An antibody Fv against a Hyphomicrobiales head decoration protein

Target sequence: MTVLTEKLGPGSCIIQEGDHFYSRDVVVVAAGVGVTYPANTVLGKITASGKYAIYNPANNDGSQTVAAILIYPVTGEDEATVLRRHCQVKAPILNWFSGATDNQKTAGITALAALGIIAR

Starting heavy and light variable domains: VH: EVQLVESGGGLVKPGGSLRLSCAASGFTFSDYAMHWVRQAPGKGLEWVSSIKQSGSVTYYADSVKGRFTISRDNSGNSLFLQMNSLRVEDTAVYYCARAGTKGTLMSARFNLANWGQGTLVTVSS VL: QSVLTQTPSASGTPGQRVTISCSGSRSNIGFSTVYWFQQFPGAAPQLLIYRNDKRASGVPARFSGSKSDTSASLAISGLRSEDEAHYYCAAVDFARRYLVFGGGTKVTVL

Predicted complex (target, then binder):
């Protein structure tokens, strides 16, 4: 018997969130020309522009600090819905920056808790 | 001043194909996202497809994905909709629409300030 | 089924105020702004209201829009016979990632 596995869809990481999408905001996500951020990408906020880009602790533009989780895929620069506060998410299916170690993912999960985003 | 003129509609049998065109004038065509919106006879409006300014980023309603292809020729000021595997439920007037601003973000590109007159597509046996 | 819910019809006599309602969700009206389109019989839609309450160029002041929470309204004060048309609300839906429409309201001038 063959098990068919579907691609994880938008919001697939969400366990619990506040009523009426309280946990969500619409922000500008800057994925870069021709680049797609998949659903569940962990994002940081670039201080100078206020735009969101993939979180990477090696950065120095503000995106070295976790700020949100992407709900729907984004290609290039566009407005997108993100998880910004007070929710629970499935830690194993979060998408991290390329080359993230397990220690870096754990640190990112701990930092998400400061936003009220509990990754389990 | 801004003009959008659709053409290519007609009668086609289910499973058939049509190619719609929209000729644009009165503005710098490549500066604006373009859209197809349809309206079945006696029914409301339904978004069908969008294409960003360069033509490299396209979007489709679930009902047409895999069957319709949007494209643009920026040098020829033209928008196209290739419709394959047509179904009776695709019967509608198809409108070409332009964003009201040059912005590329979702909120800006869906400000549908300019519409063509529409072209009728009838899918019937 | 339209994503946004509108009352299917409304009517009034000349000079009256007519209000059209539009109901959505946080993913569309809640997160974004509301558009209103006017469509005369046999014609293409025309943009009437954008950004909830801004009139498009050439639209008379008797047309006004408003938004509250996940609902929107279009009001026509001083109704005139030339206002007889279909009116559609629309909003960008950030879950669907495209523009969604209401089912339309036919306004009849008696």
């Amino acid at each position: 018997m063959t098990v068919l596995t579907e691609k994880l869809g938008p919001g697939s990481c969400i366990i619990q969130e506040g009523d009426h999408f309280y946990s969500r905001d619409v922000v500008v996500v800057a994925a870069g020309v021709g680049v797609t951020y998949p659903a569940n990408t962990v994002l940081g906020k670039i201080t100078a522009s206020g735009k969101y880009a993939i979180y990477n602790p090696a950065n120095n533009d503000g995106s070295q600090t976790v700020a949100a989780i992407l709900i729907y895929p984004v290609t290039g620069e566009d407005e997108a819905t993100v998880l910004r506060r007070h929710c629970q998410v499935k830690a194993p299916i979060l998408n991290w920056f390329s080359g993230a170690t397990d220690n870096q993912k754990t640190a990112g999960i701990t930092a998400l808790a400061a936003l009220g985003i509990i990754a389990r | 001043e801004v003009q959008l003129v659709e053409s290519g509609g007609g009668l086609v049998k289910p499973g058939g194909s049509l190619r719609l065109s929209c000729a644009a004038s009165g503005f710098t065509f490549s500066d604006y996202a373009m859209h197809w919106v349809r309206q079945a006879p006696g029914k409301g409006l339904e978004w069908v497809s969008s294409i960003k300014q360069s033509g490299s980023v396209t979007y489709y309603a679930d009902s047409v994905k895999g069957r319709f292809t949007i494209s643009r020729d920026n040098s020829g000021n033209s928008l196209f909709l290739q419709m394959n595997s047509l179904r009776v439920e695709d019967t509608a007037v198809y409108y070409c629409a332009r964003a009201g601003t040059k912005g590329t973000l979702m909120s800006a590109r869906f400000n549908l300030a300019n519409w063509g007159q529409g072209t009728l597509v009838t899918v019937s046996s | 089924q339209s994503v946004l819910t509108q009352t299917p019809s409304a009517s009034g006599t000349p000079g009256q105020r007519v209000t059209i309602s539009c109901s959505g969700s946080r993913s569309n009206i809640g997160f974004s702004t509301v558009y209103w389109f006017q469509q005369f019989p046999g014609a293409a839609p025309q943009l009437l209201i954008y950004r909830n309450d801004k009139r498009a160029s050439g639209v008379p002041a008797r047309f006004s829009g408003s938004k509250s929470d996940t609902s929107a309204s279009l009001a026509i004060s001083g109704l005139r016979s030339e206002d007889e048309a279909h009116y559609y609300c629309a909003a960008v839906d950030f879950a669907r990632r495209y523009l969604v429409f209401g089912g339309g309201t036919k306004v009849t001038v008696l």

The site on the head decoration protein comprised strand residues R24, V26, V28 and E77 through T81, with loop residues H20, F21 and Y72 through V74. It set an acidic stretch, E77, D78 and E79, beside a patch of valines and aromatic rings. Residues are numbered sequentially along each chain, not by an antibody scheme. All structures and effects on binding described here were computed, and none was tested experimentally.

At the start, heavy K52 in CDR-H2 and heavy R109 in CDR-H3 formed salt bridges with target D78, while heavy L105, M106 and S107 lay along the acidic stretch. Light R26 and F31 in CDR-L1 met the region around target F21, and light F94, A95 and R97 in CDR-L3 covered target V26, Y72 and their neighbors. Each mutant was built from, and compared with, the best design so far, called the working design.

The mutant heavy M106->Y/light A95->V was predicted to impair binding severely. Heavy M106 had made a backbone hydrogen bond to target D78, and light A95 had rested against target Y72. The mutant could not be placed reliably on the target, so its contacts were unknown. Either bulkier side chain may have crowded the interface.

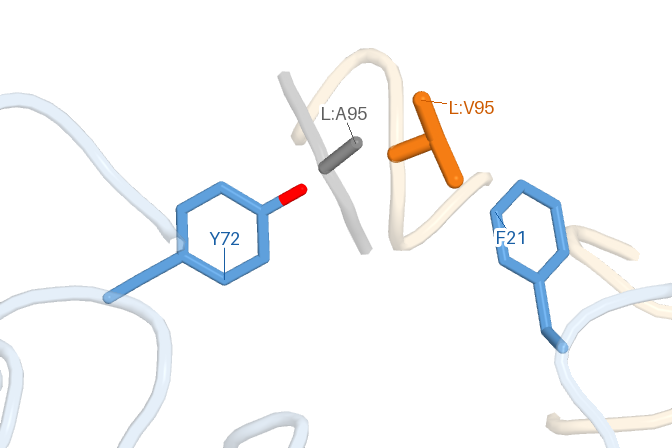
Light A95->V near target F21 and Y72, with the old side chain in gray, the new in orange and target residues in blue. Dashes in these pictures mark polar contacts in a single prediction; some don't hold up in repeat predictions, and the text doesn't count them.

Heavy K52->R/light R26->Y was predicted to improve binding, and became the working design. Heavy R52 kept the salt bridge to target D78 and added a hydrogen bond to the backbone of E77, as arginine's broad guanidinium group allows. Light Y26 gave up hydrogen bonds to the target backbone at H20 and F21 but still packed on F21, ring against ring. Light F94 also gained contact with target A80 and T81. Either mutation could have supplied the benefit.

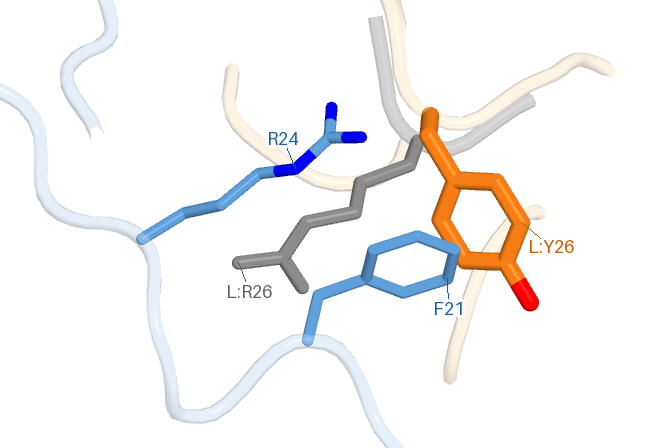
Light R26->Y near target F21 and R24, with the old binder laid onto the new pose.

For heavy S107->K/light F94->S, the prediction was a large impairment of binding. Light F94 had spread across target V26, Y72, E79, A80 and T81, whereas serine only grazed Y72 and T81. Heavy K107 kept the backbone hydrogen bond to target E79, but replaced serine's side-chain bond with packing and formed no salt bridge. Heavy L105 also lost target V28. Removing the ring seemed the likelier cause.

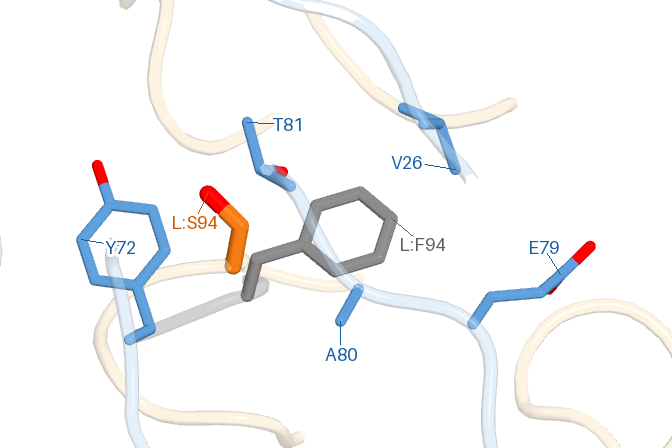
Light F94->S with target V26, Y72, E79, A80 and T81.

Heavy L105->M/light F94->P was predicted to impair binding. Methionine in CDR-H3 touched the same target residues as leucine had, V28 and E77 through E79. Proline in CDR-L3 retained target V26 and made a backbone hydrogen bond to T81, but lost the rest of the phenylalanine's packing. New hydrogen bonds from heavy R52 and light R97 to the target backbone apparently did not make up for that.

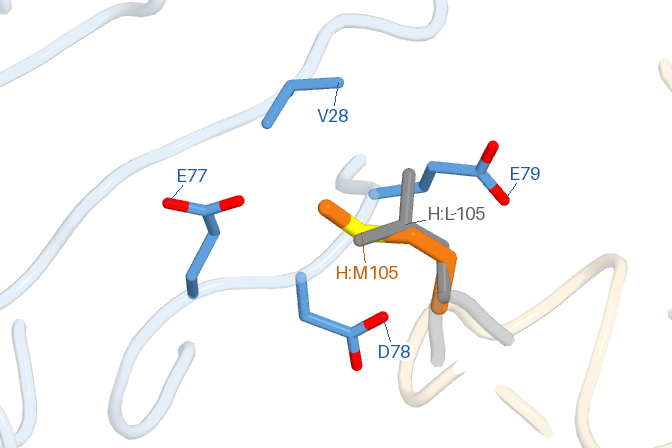
Heavy L105->M with target V28, E77, D78 and E79.

The CDR-H3 pair heavy T104->V/S107->R was predicted to improve binding and was carried forward. Heavy R107 preserved the backbone hydrogen bond to target E79, formed a salt bridge with its carboxylate, and packed against both E79 and V26. A long side chain with a charged tip suited a spot where an acid lay beside a valine. Heavy position 104 had no persistent target contact before or after, so the arginine was the more evident explanation, though it was not tested alone.

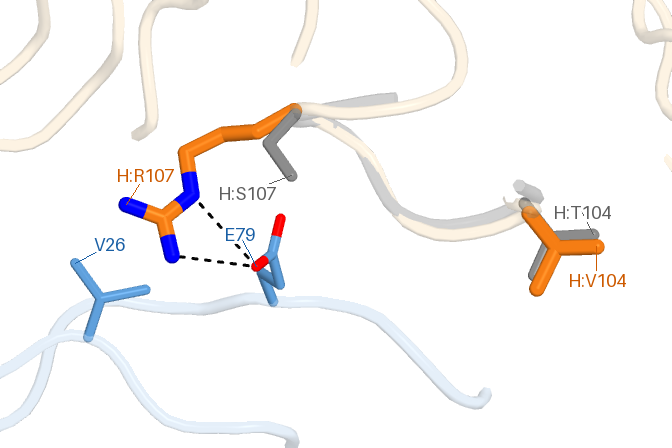
Heavy T104->V/S107->R with target V26 and E79.

In CDR-L3, light A95->L/R97->Y was predicted to impair binding greatly. In the working design, light R97 had come to pack on target V74, form a salt bridge with D78 and bond to the E79 backbone. Tyrosine instead lay against target Y72 and hydrogen-bonded to T81, while light L95 met target F21 in place of Y72. Heavy R107 lost target V26 as well. The pattern suggested a shifted interface whose new contacts could not replace the charge pair.

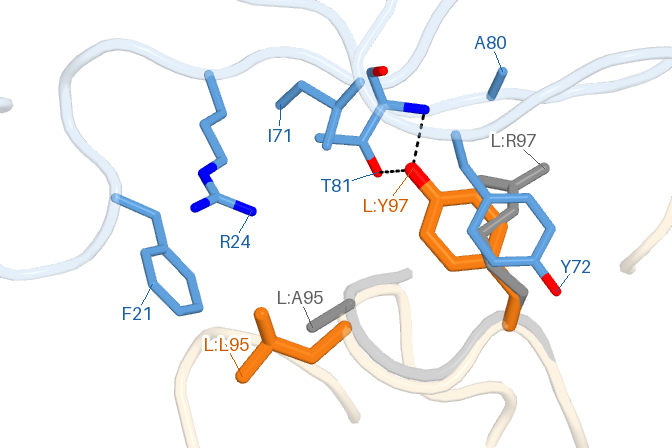
Light A95->L/R97->Y with target F21, R24, I71, Y72, A80 and T81, the old binder laid onto the new pose.

With heavy T101->S/light S27->D, binding was predicted to improve, and both mutations entered the working design. Light S27 in CDR-L1 had simply leaned on target Y72. Aspartate kept that contact, added a hydrogen bond to Y72 and formed a salt bridge with target R24, although light F94 no longer touched Y72. Heavy position 101 made no lasting contact in either form, so the gain probably came from matching the basic edge of the site with an acid.

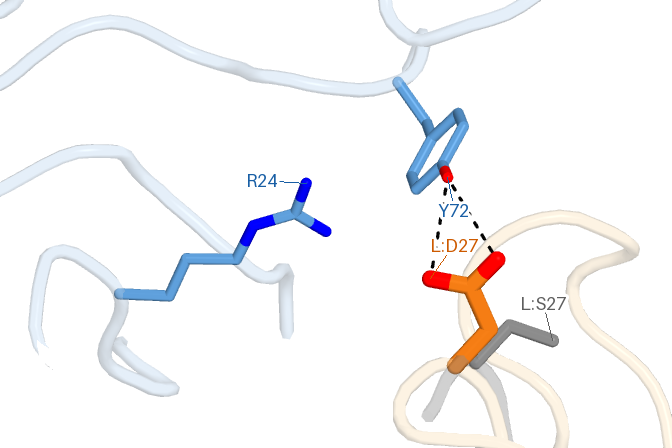
Light S27->D with target R24 and Y72.

Heavy L105->V/R107->K, conservative at both positions, was predicted to impair binding. Heavy V105 still packed on target D78 and E79 but fell short of V28 and E77. Heavy K107 retained the salt bridge and backbone bond to target E79, yet lost V26. With the charge pair intact, the cost appeared to lie in reduced packing against the target's valines.

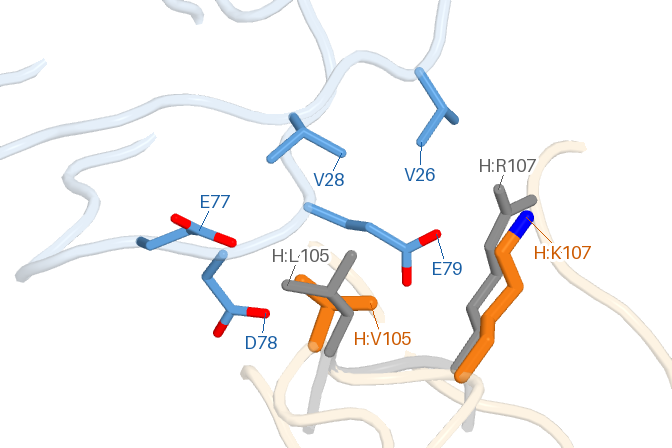
Heavy L105->V/R107->K with target V26, V28, E77, D78 and E79.

The combination heavy R107->H/light D27->N was also predicted to impair binding. Heavy H107 hydrogen-bonded to target E79, but without the salt bridge or the contact with V26. Light N27 kept both interactions with target Y72 and lost the salt bridge to R24. Largely neutral hydrogen-bonding groups thus seemed inadequate substitutes for charges, though the two losses could not be separated.

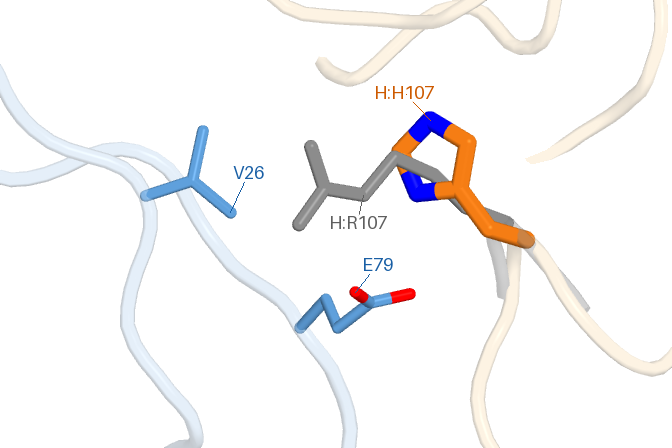
Heavy R107->H with target V26 and E79.

Heavy R109->K/light D27->N was predicted to impair binding sharply, and gave no trustworthy model of the complex. The original residues had formed salt bridges with target D78 and R24, respectively. Since the same asparagine had allowed a defined pose in the previous mutant, suspicion fell on heavy K109, which kept the charge but lacked arginine's reach and hydrogen-bonding geometry.

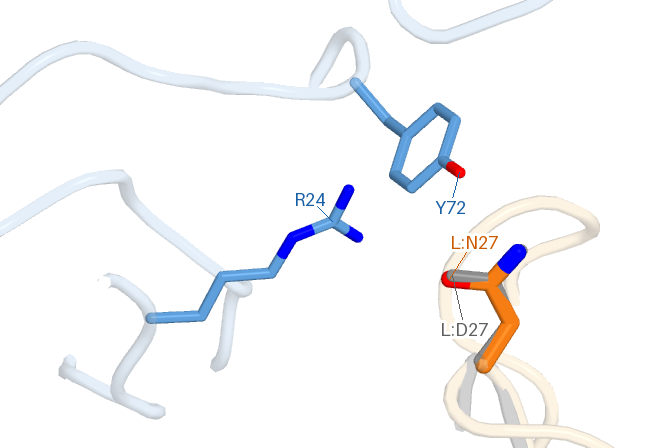
Light D27->N with target R24 and Y72, the variant laid onto the earlier design's pose.

Introducing two acids, heavy L105->D/light F94->E, was predicted to impair binding heavily. The binding mode was too uncertain to assign contacts. Both original side chains had packed against a target valine and E79, so the carboxylates probably sacrificed hydrophobic contact while bringing negative charge toward an already acidic strand.

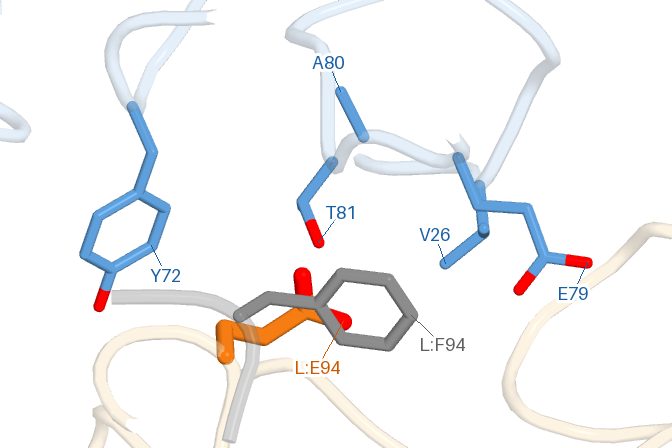
Light F94->E with target V26, Y72, E79, A80 and T81.

Heavy L105->I/light F94->T brought a large predicted impairment of binding. Heavy I105, like valine before it, missed target V28 and E77, suggesting that branching close to the backbone fitted poorly here. Light T94 offered only a hydrogen bond to target T81 in place of the ring's broad packing. The disturbance extended further, as heavy R107 lost target V26 and light D27 lost its salt bridge to target R24.

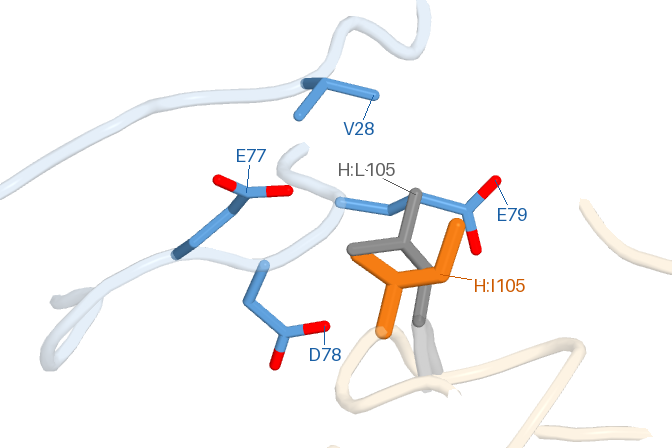
Heavy L105->I with target V28, E77, D78 and E79.

The mutant heavy R109->K/light F31->L was predicted to impair binding strongly, with no dependable pose. Light F31 had packed among target F21, R24, V26 and T81, a spread that leucine might not cover. However, both mutants carrying heavy K109 had now lost a defined pose, which pointed to the arginine's pairing with target D78 and left the leucine's own effect unresolved.

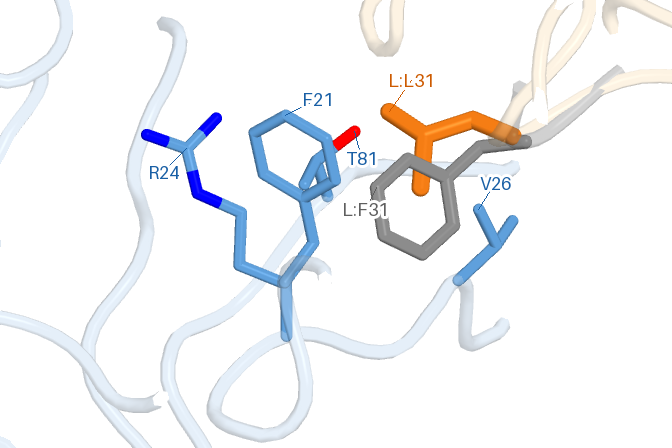
Light F31->L with target F21, R24, V26 and T81.

For heavy R107->H/light D27->Y, binding was predicted to be much impaired. Histidine again lost the salt bridge to target E79 and the packing on V26. Light Y27 lay against target Y72 but made neither the hydrogen bond to it nor the salt bridge to R24. This mutant fared worse than the one pairing the same histidine with light N27, suggesting that a small polar side chain suited this position better than a ring.

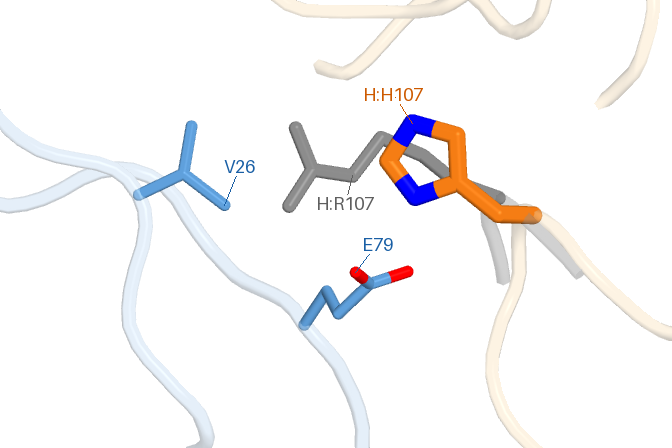
Heavy R107->H beside target V26 and E79.

Heavy L105->T/R107->K was predicted to impair binding markedly. Heavy T105 hydrogen-bonded to and packed on target E79, but lost V28, E77 and D78. Lysine behaved as it had alongside heavy V105, holding target E79 without V26. Because that earlier mutant differed only at heavy 105 and suffered less, the extra penalty could be traced to threonine, presumably through its polarity and poorer packing.

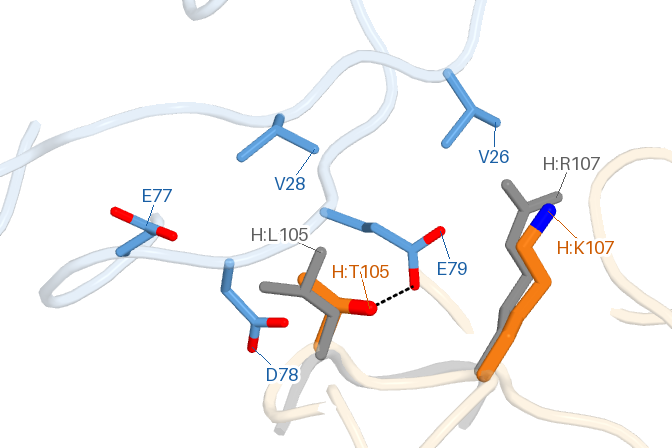
Heavy L105->T/R107->K with target V26, V28, E77, D78 and E79.

Light F94->Y/R96->I was predicted to impair binding. Light Y94 kept target V26, E79 and T81 but lost A80, and heavy R107 no longer packed on target V26 or E79. The added hydroxyl may have disturbed the fit where the two chains met. Light position 96 had no steady target contact with either residue, though an indirect effect on CDR-L3 remained possible.

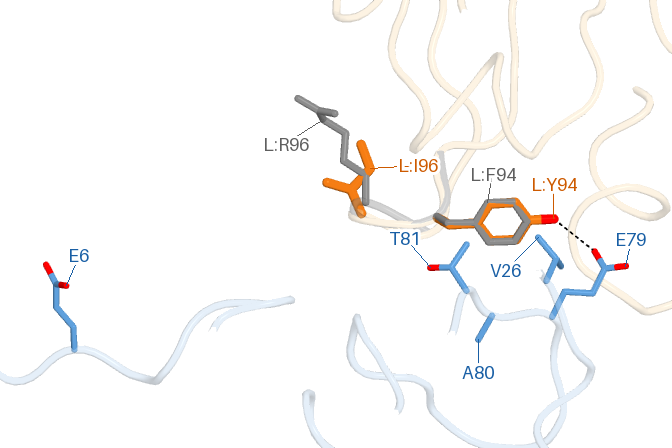
Light F94->Y/R96->I with target E6, V26, E79, A80 and T81.

Heavy R52->Y/light D27->Y was predicted to impair binding severely, and the complex could not be modeled with confidence. The mutations removed the charged partners of target D78 and R24 together. Light Y27 had permitted a pose in an earlier mutant, so losing heavy R52 probably contributed.

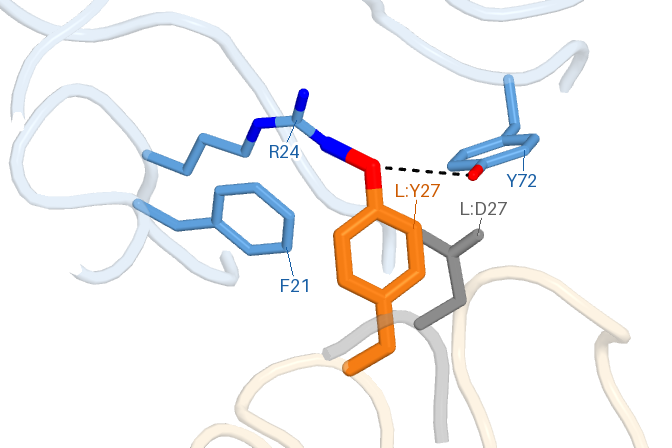
Light D27->Y with target F21, R24 and Y72.

The best design overall carried heavy K52->R/T101->S/T104->V/S107->R and light R26->Y/S27->D. It was predicted to bind far better than the starting design, with a confidently modeled interface in which light Y26 also packed on and hydrogen-bonded to target H20.

Final sequences: VH: EVQLVESGGGLVKPGGSLRLSCAASGFTFSDYAMHWVRQAPGKGLEWVSSIRQSGSVTYYADSVKGRFTISRDNSGNSLFLQMNSLRVEDTAVYYCARAGSKGVLMRARFNLANWGQGTLVTVSS VL: QSVLTQTPSASGTPGQRVTISCSGSYDNIGFSTVYWFQQFPGAAPQLLIYRNDKRASGVPARFSGSKSDTSASLAISGLRSEDEAHYYCAAVDFARRYLVFGGGTKVTVL

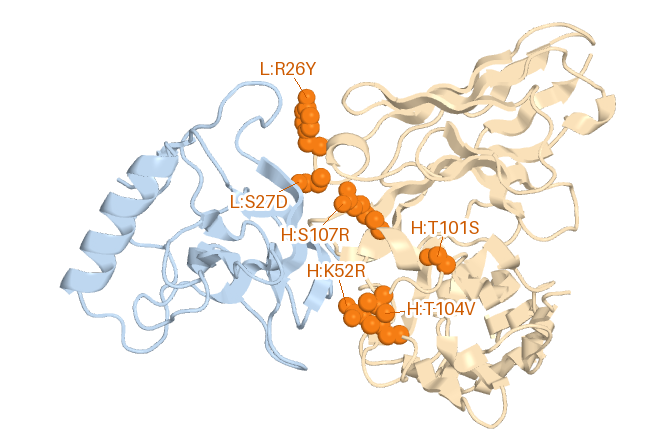
The whole final complex, with the target in pale blue, the binder in pale orange and side chains that differ from the start as orange spheres.

Taken together, the predictions favored arginines around the target's acidic strand: heavy R52, heavy R109 and light R97 at D78, and heavy R107 at E79, where it also reached V26. They favored the opposite charge at light 27, an aspartate serving both target R24 and Y72. Between these charges, the preferred packing came from leucine at heavy 105, reaching target V28, and phenylalanine at light 94, spanning target V26 and E79 through T81. The best design also kept aromatic rings at light 26 and 31 against target F21, and a small alanine at light 95 against Y72.

The predictions argued against neutralizing the salt bridges, exchanging heavy R107 or R109 for lysine, placing short, beta-branched or acidic residues at heavy 105, replacing the light 94 ring, or enlarging light 95. Because mutations came in pairs, the preferences seen repeatedly, at heavy 105 and 107 and light 27 and 94, were the best supported.